# Nanobody variants against antibiotic biosynthesis monooxygenase

The target was antibiotic biosynthesis monooxygenase from Haloarculaceae.

Target sequence: MYLVTFEFVQERVDDEWRALNDRVQEAAESNPAYAGRDVWHRGDRTLVAYRWETAEGLQRFREHPVHREAKARYEEWYGGFEVTIAEVLTEYGDGGLDGEE

Starting nanobody, numbered sequentially along the chain: QVQLVESGGGLVQPGGSLRLSCAASGISIRIRDMGWYRQAPGKQRELVARSSSDGRIKYADSVKGRFTISRDNDKSTVYLQMNSLKPEDTAVYYCNIIYVEEGSEWPDESWGQGTQVTVSS

The two are predicted to dock like this:
């Protein structure tokens, strides 16, 4: 399991960004190694936490044409960003976040 | 509902000054990124100044040293002080806010209707 965080400051939101972002998310979601995302906001900051089951699947996403387009064009919309790629050593919890009925 | 209303535009001679205001309603500006953009006829809308909630400020190179962005969170208002105005500053000036609506996964933006600034000798 790999945890990838993408933190950014968004300065513009137009239809072109919305369309490109939709295509980026679709490319991630269609990848067999994709294991979900969580999106968090604090003021003008967005943090996206992606989970990937394999390094090979993550690498295929990073090389995807739509991801390369987004990386080449990010300055059109973002005022800054930071990416962290980590291998998950362990996860645990009490089950309280699972939404049990 | 987020609404932005710009004011303070007008006709001014070269070298003059104007102060633009952008009043926000339906949202707190304290934690929001806000900016001023301008658009001259036949040109693309361009950045003038941005103020982020964490205190970072960005200016277009063409206005550095002449324009100052500021905010008053208690009045929900962002200002643009424009000094040493030039004919090339003639444009419609727009206020912008970046926000995330409750329940939305991704950020969005809203614009005011704009205020005209004309610098003419």
């Amino acid at each position: 399991m790999y945890l990838v965080t993408f933190e950014f400051v968004q300065e513009r939101v137009d239809d072109e960004w919305r369309a490109l972002n939709d295509r980026v998310q679709e490319a991630a979601e269609s990848n067999p190694a994709y294991a979900g995302r969580d999106v968090w906001h604090r003021g003008d900051r967005t943090l996206v936490a992606y989970r990937w089951e394999t390094a090979e699947g993550l690498q295929r996403f990073r090389e995807h044409p739509v991801h390369r387009e987004a990386k080449a064009r990010y300055e059109e919309w973002y005022g800054g960003f930071e990416v962290t790629i980590a291998e998950v050593l362990t996860e645990y919890g009490d089950g309280g976040l699972d939404g049990e009925e | 509902q987020v609404q932005l209303v710009e004011s303070g535009g007008g006709l001014v001679q070269p070298g003059g000054s104007l102060r633009l205001s952008c009043a926000a309603s339906g949202i707190s500006i304290r934690i929001r990124d806000m900016g001023w953009y301008r658009q001259a006829p036949g040109k693309q809308r361009e950045l003038v100044a941005r103020s982020s909630s964490d205190g970072r400020i960005k200016y277009a190179d063409s206005v550095k040293g002449r324009f100052t962005i500021s905010r008053d969170n208690d009045k929900s208002t962002v200002y643009l002080q424009m000094n040493s105005l030039k004919p090339e500053d003639t444009a419609v000036y727009y206020c912008n806010i970046i926000y995330v609506e409750e329940g939305s996964e991704w950020p969005d933006e809203s614009w005011g209707q704009g205020t005209q600034v004309t610098v003419s000798s």

All structures here were modeled, so every effect on binding is a prediction, not a measurement.

## I31T, S53G, E105K and E109D

The variant carrying I31T, S53G, E105K and E109D scored far below the starting design and had no reliable pose. In the binder's CDR3, E105 had formed a salt bridge with target R37, and E109 with target R12. Lysine reversed the first charge and aspartate shortened the second side chain, plausibly disrupting both pairs, although no change was isolated.

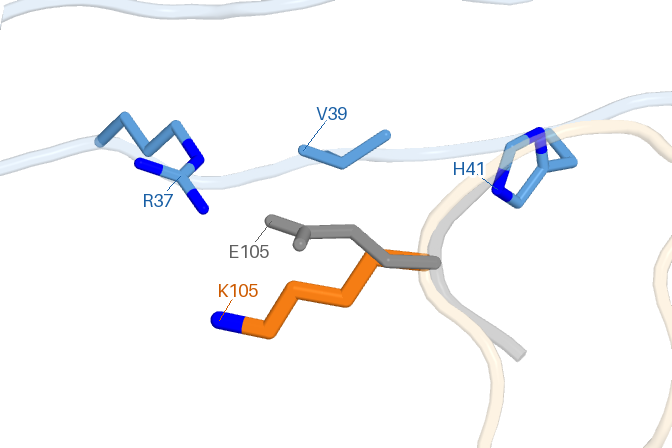
E105K beside target R37, V39 and H41, with the old side chain gray, the new one orange and target residues blue. Here and below, any dashes link polar atoms that lie close in one sampled model; the text follows the consensus of the predictions, so the two can differ.

## R56V, E105N, W106I and P107Y

Computed binding went down sharply with R56V, E105N, W106I and P107Y, and the placement became uncertain. Binder W106 had lain against target W17, N21, Q25, R37, V39 and V48. Isoleucine probably could not cover so broad a surface, and asparagine at 105 offered R37 no countercharge.

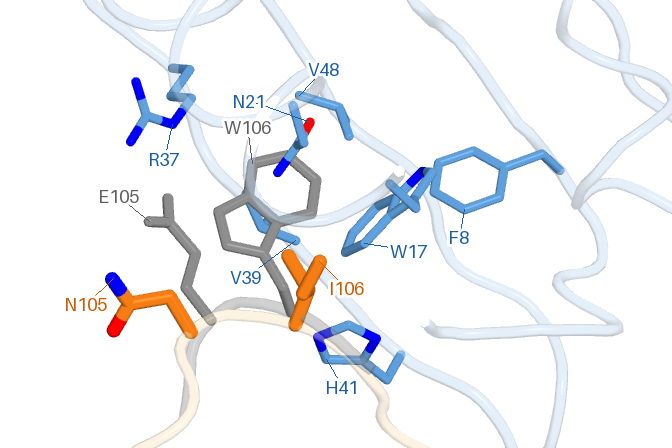
W106I and E105N, overlaid on the earlier pose, with target W17, N21, R37, V39 and H41.

## D33N

D33N, in CDR1, was predicted to bind better and became the best design so far. The aspartate had pressed against target D44, bringing negative charges together. Asparagine kept the packing, presumably without the repulsion, and hydrogen-bonded to the backbone of target Q10. Binder I31 also gained a backbone hydrogen bond with D44, and binder R50 a salt bridge with target E11.

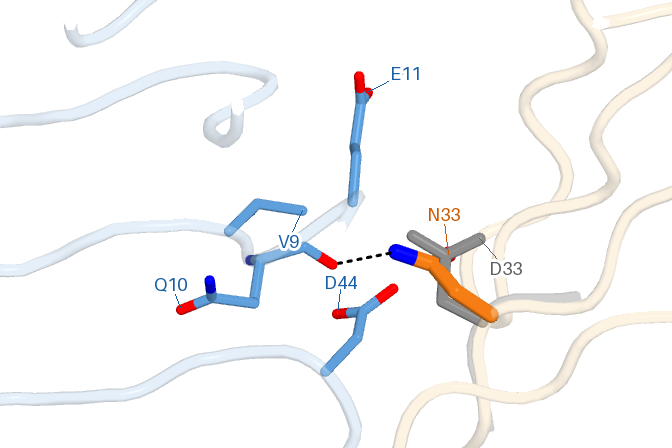
D33N with target V9, Q10, E11 and D44.

## N33R

N33R ranked lower than the best design so far, so asparagine stayed. Arginine lay against target E11 and D44 but formed no salt bridge with either. The bond to Q10 disappeared, as did backbone-directed bonds from binder I31 to target D44 and from binder E109 to target V13. Despite its complementary charge, arginine may have been too large here.

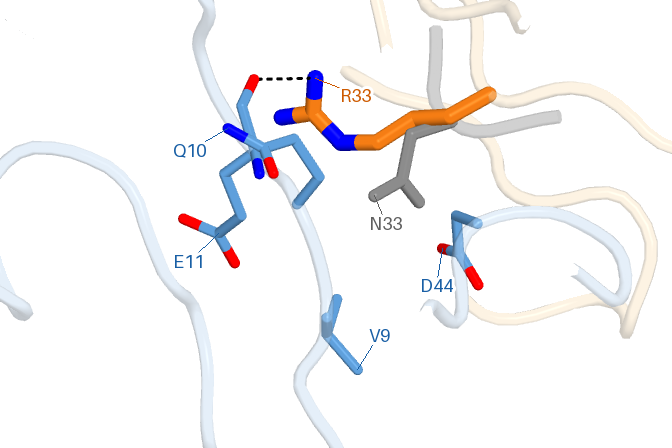
N33R with target V9, Q10, E11 and D44.

## I31P, R50S, S53D and V100D

Together, I31P, R50S, S53D and V100D were computed to be highly unfavorable, yielding no dependable complex. Binder S53 had hydrogen-bonded to target D44, so aspartate there risked a new repulsion. Serine at 50 could not retain the salt bridge to target E11, and position 100 brought charge to a nonpolar contact with target H41. Any of these could have contributed.

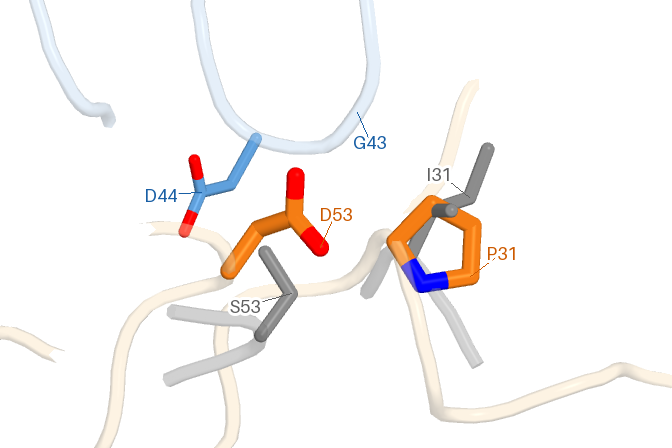
I31P and S53D with target G43 and D44.

## S53G, S104F, W106S and P107Y

With S53G, S104F, W106S and P107Y, the variant was predicted to bind much worse and could not be placed with confidence. It lacked both the hydroxyl that had bonded to target D44 and the large ring at 106. Aromatic side chains at 104 and 107, near target H41, evidently did not compensate.

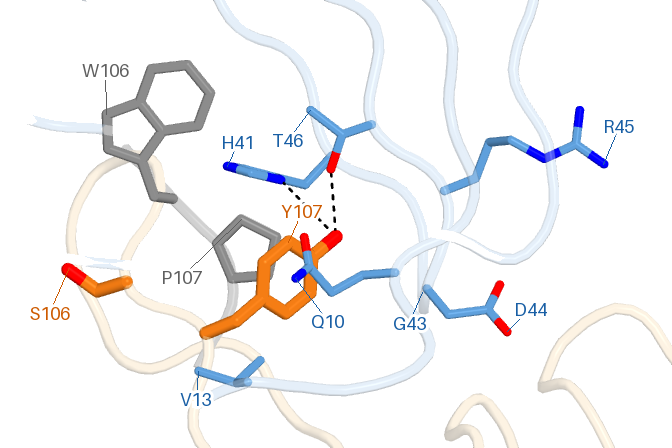
P107Y and W106S with target Q10, V13, H41 and G43 through T46.

## I98V

I98V, in CDR3, scored above the best design so far and was carried forward. Valine, one carbon smaller, still rested on target Q10 and E11 but no longer on R12. Binder N33 lost its bond to Q10, and binder R50 its salt bridge to E11. These losses did not explain the gain.

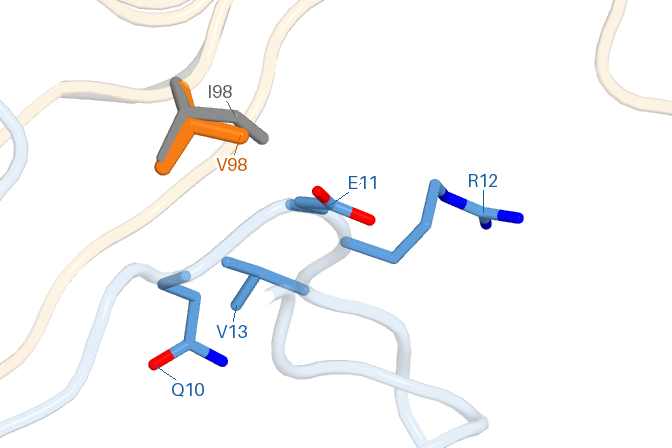
I98V with target Q10 through V13.

## I31S

I31S left computed binding about level and was not adopted. Serine gave up the packing on target G43 but preserved the backbone hydrogen bond with D44, suggesting that the main chain mattered more here than the side chain.

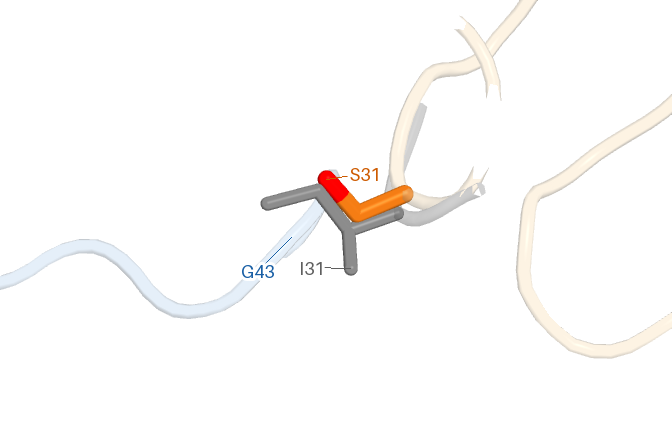
I31S beside target G43.

## D108E

D108E, in CDR3, ranked about the same as the best design so far, which stayed in place. Both acids formed a salt bridge with target R18, so this pairing apparently tolerated the extra length.

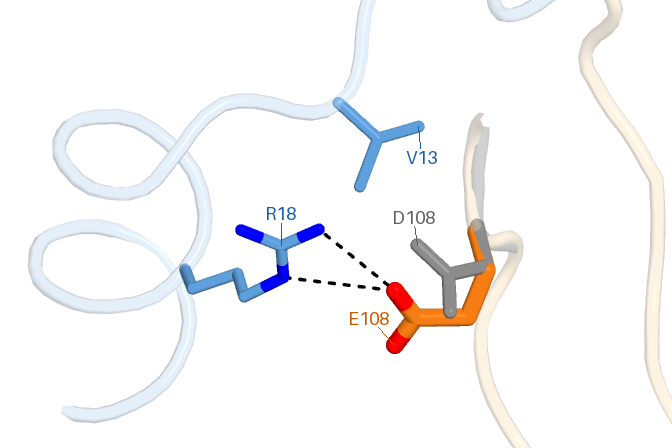
D108E with target V13 and R18.

## I31H, S53I, E105I and E109D

The combination of I31H, S53I, E105I and E109D ranked far lower, with no trustworthy pose. Isoleucine could reproduce neither the side-chain bond from binder S53 to target D44 nor the salt bridge from binder E105 to target R37. Lost polar pairing was a likely cause, though the changes could not be separated.

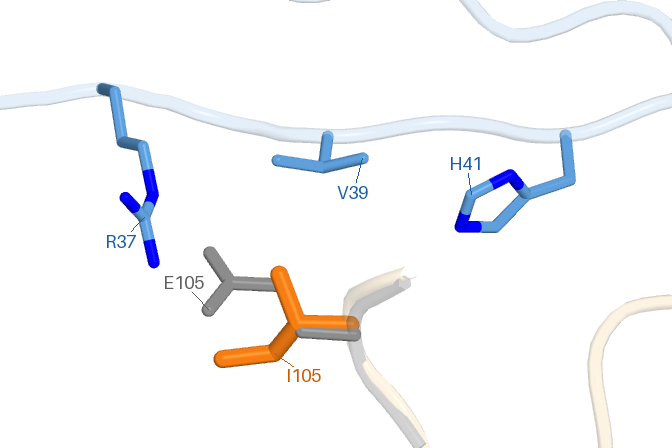
E105I with target R37, V39 and H41.

## R32Q, D54E, V98I and D108E

R32Q, D54E, V98I and D108E were jointly computed to be unfavorable and were discarded. Binder D54 had formed a salt bridge with target R45, whereas glutamate only grazed R42. Position 32 lost its faint contact, and the backbone bonds from binder I31 and S53 to target D44 disappeared. The variant also restored isoleucine at 98, which had already scored below valine, while E108 kept the bridge to target R18.

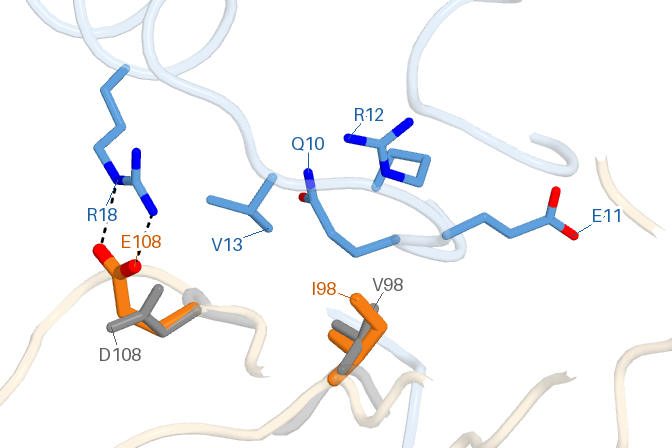
V98I and D108E with target Q10 through V13 and R18.

## R50N

Predicted binding hardly moved with R50N, in CDR2, and arginine was retained. Asparagine still packed against target E11 but lost the hydrogen bond to its backbone. Binder N96 gained such a bond and binder N33 now touched E11, which may have offset the loss.

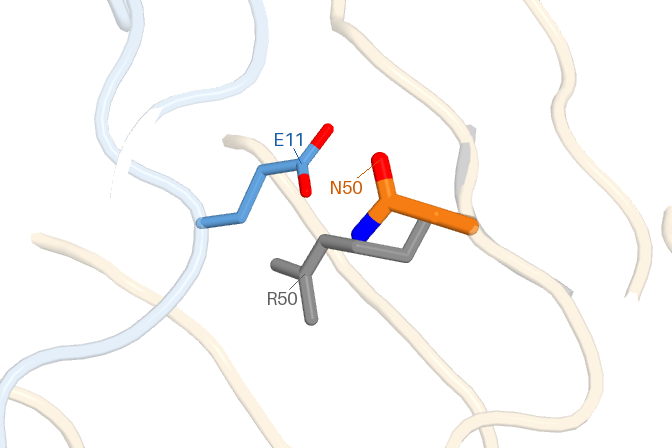
R50N beside target E11.

## R32G, S53Y, E105P and E109R

After R32G, S53Y, E105P and E109R, computed binding went down steeply and the model found no convincing arrangement. Proline at 105 removed the charge facing target R37 and could have disturbed the backbone bond to H41. Arginine at 109 put a positive charge where target R12 had paired with an acid. Both were plausible, untested explanations.

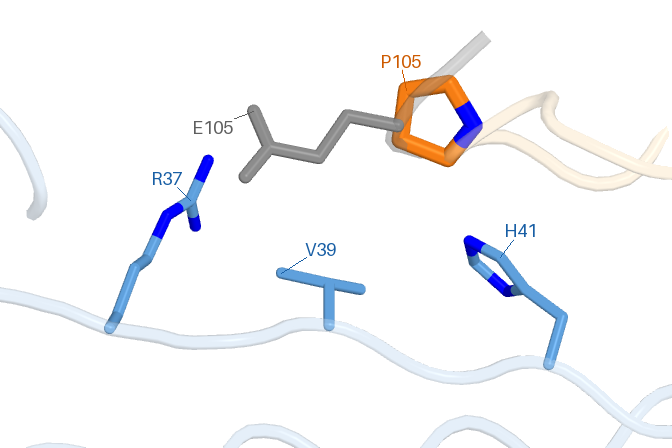
E105P with target R37, V39 and H41.

## S104L

S104L alone scored far below the best design so far, leaving the pose unresolved. This CDR3 serine had only brushed target H41, so its contacts did not account for the drop. Leucine may have altered the loop just before binder E105 and W106.

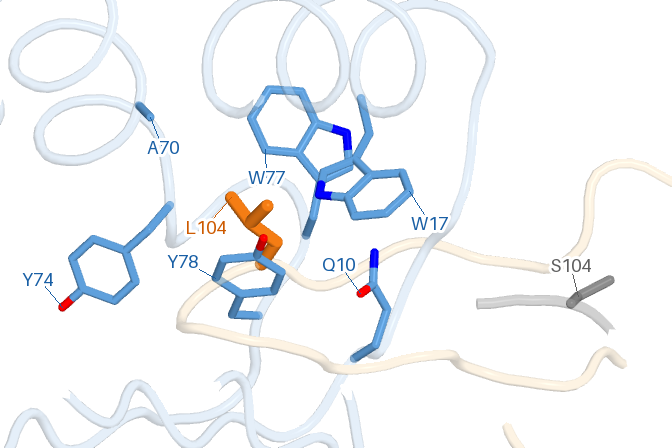
S104L, overlaid on the earlier pose, with target Q10, W17, A70, Y74, W77 and Y78.

## V100E

V100E, also in CDR3, was predicted to bind far worse and was dropped. Glutamate still lay against target H41, but binder P107 lost its contact with that histidine. The likely cost was placing a longer, charged side chain at a site suited to compact nonpolar packing.

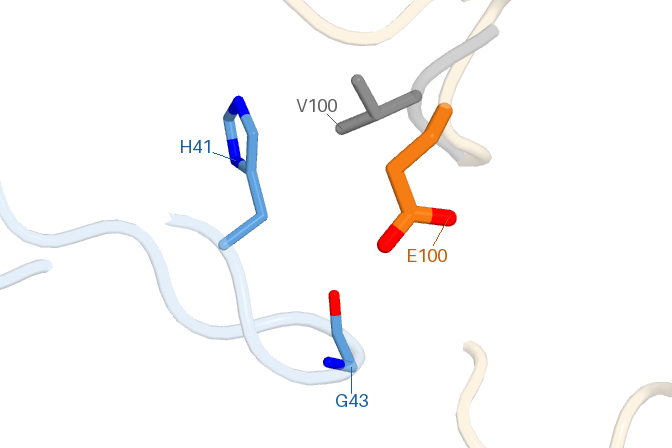
V100E with target H41 and G43.

## I31S, S52G, P107R and D108E

The variant with I31S, S52G, P107R and D108E ranked higher and became the best design so far. Proline at 107 had rested on target Q10 and H41. Arginine packed against H41 and D44 and hydrogen-bonded to T46 and the backbones of G43 and R45, a good match for its long reach and hydrogen-bond donors. Binder S53 also gained a bond to the backbone of D44.

Meanwhile, binder S31 lost the backbone bond to D44, E108 no longer paired with target R18, and D54 came close to the like-charged D44. Position 52 remained at the fringe of the interface. Since I31S and D108E had each been neutral alone, P107R was a plausible source of the gain, but it was never separated from the other changes.

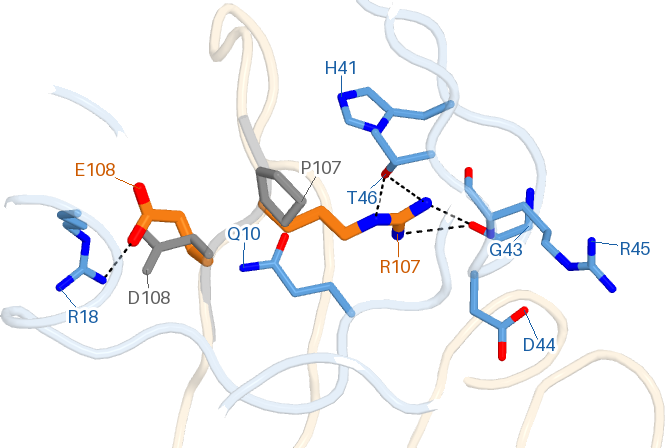
P107R and D108E with target Q10, R18, H41 and G43 through T46.

## S53N, V98S, E105R and E109D

S53N, V98S, E105R and E109D lowered computed binding greatly, gave no credible pose and were not kept. Arginine at 105 would have faced the like charge of target R37. The other changes altered the binder's contacts with target D44, E11 and R12, so the cause remained uncertain.

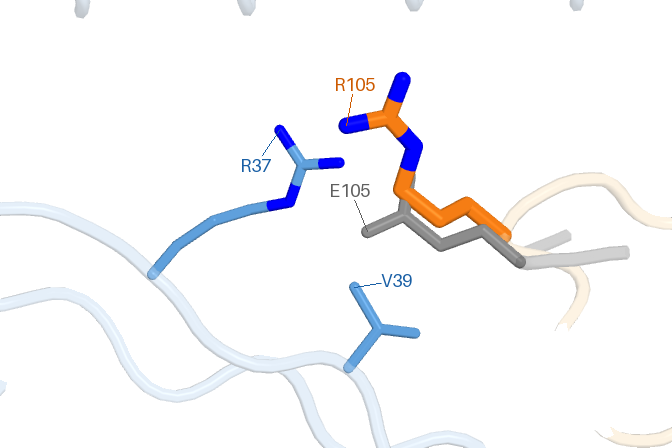
E105R, overlaid on the earlier pose, with target R37 and V39.

## What the predictions favor

The best design overall carried I31S, D33N, S52G, I98V, P107R and D108E. It ranked far above the start and had a confidently modeled interface.

Final sequence: QVQLVESGGGLVQPGGSLRLSCAASGISIRSRNMGWYRQAPGKQRELVARSGSDGRIKYADSVKGRFTISRDNDKSTVYLQMNSLKPEDTAVYYCNIVYVEEGSEWREESWGQGTQVTVSS

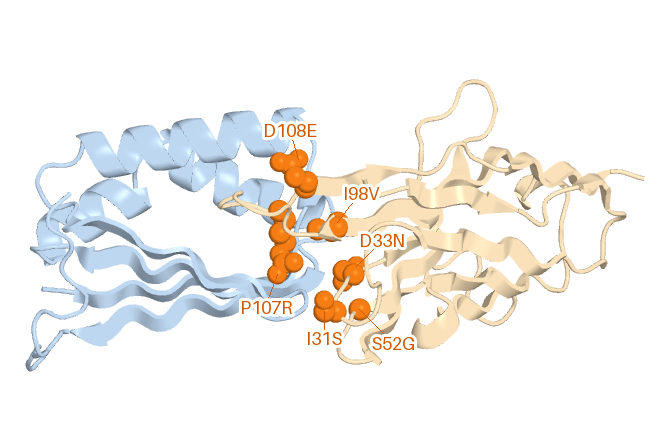
The final complex, with the target pale blue, the binder pale orange and side chains differing from the start as orange spheres.

The predictions favored a CDR3 with a large aromatic at 106 against target W17, N21, V39 and V48, and glutamates at 105 and 109 opposite target R37 and R12. Every variant replacing these residues ranked far lower, although always with other changes present. Binder Y37 and W111 also packed on R12, while R50 and K58 engaged target E11.

Around target D44, the models favored hydrogen-bonding partners: asparagine at binder position 33 and, on less direct evidence, serine at 53 and arginine at 107. Single changes supported compact side chains in CDR3, namely valine at 98 and 100 and serine at 104. Positions 31, 50 and 108 each tolerated a substitution. The predictions argued against aspartate or arginine at 33, an acid at 100, leucine at 104 and, more tentatively, positive charges facing target R37 or R12.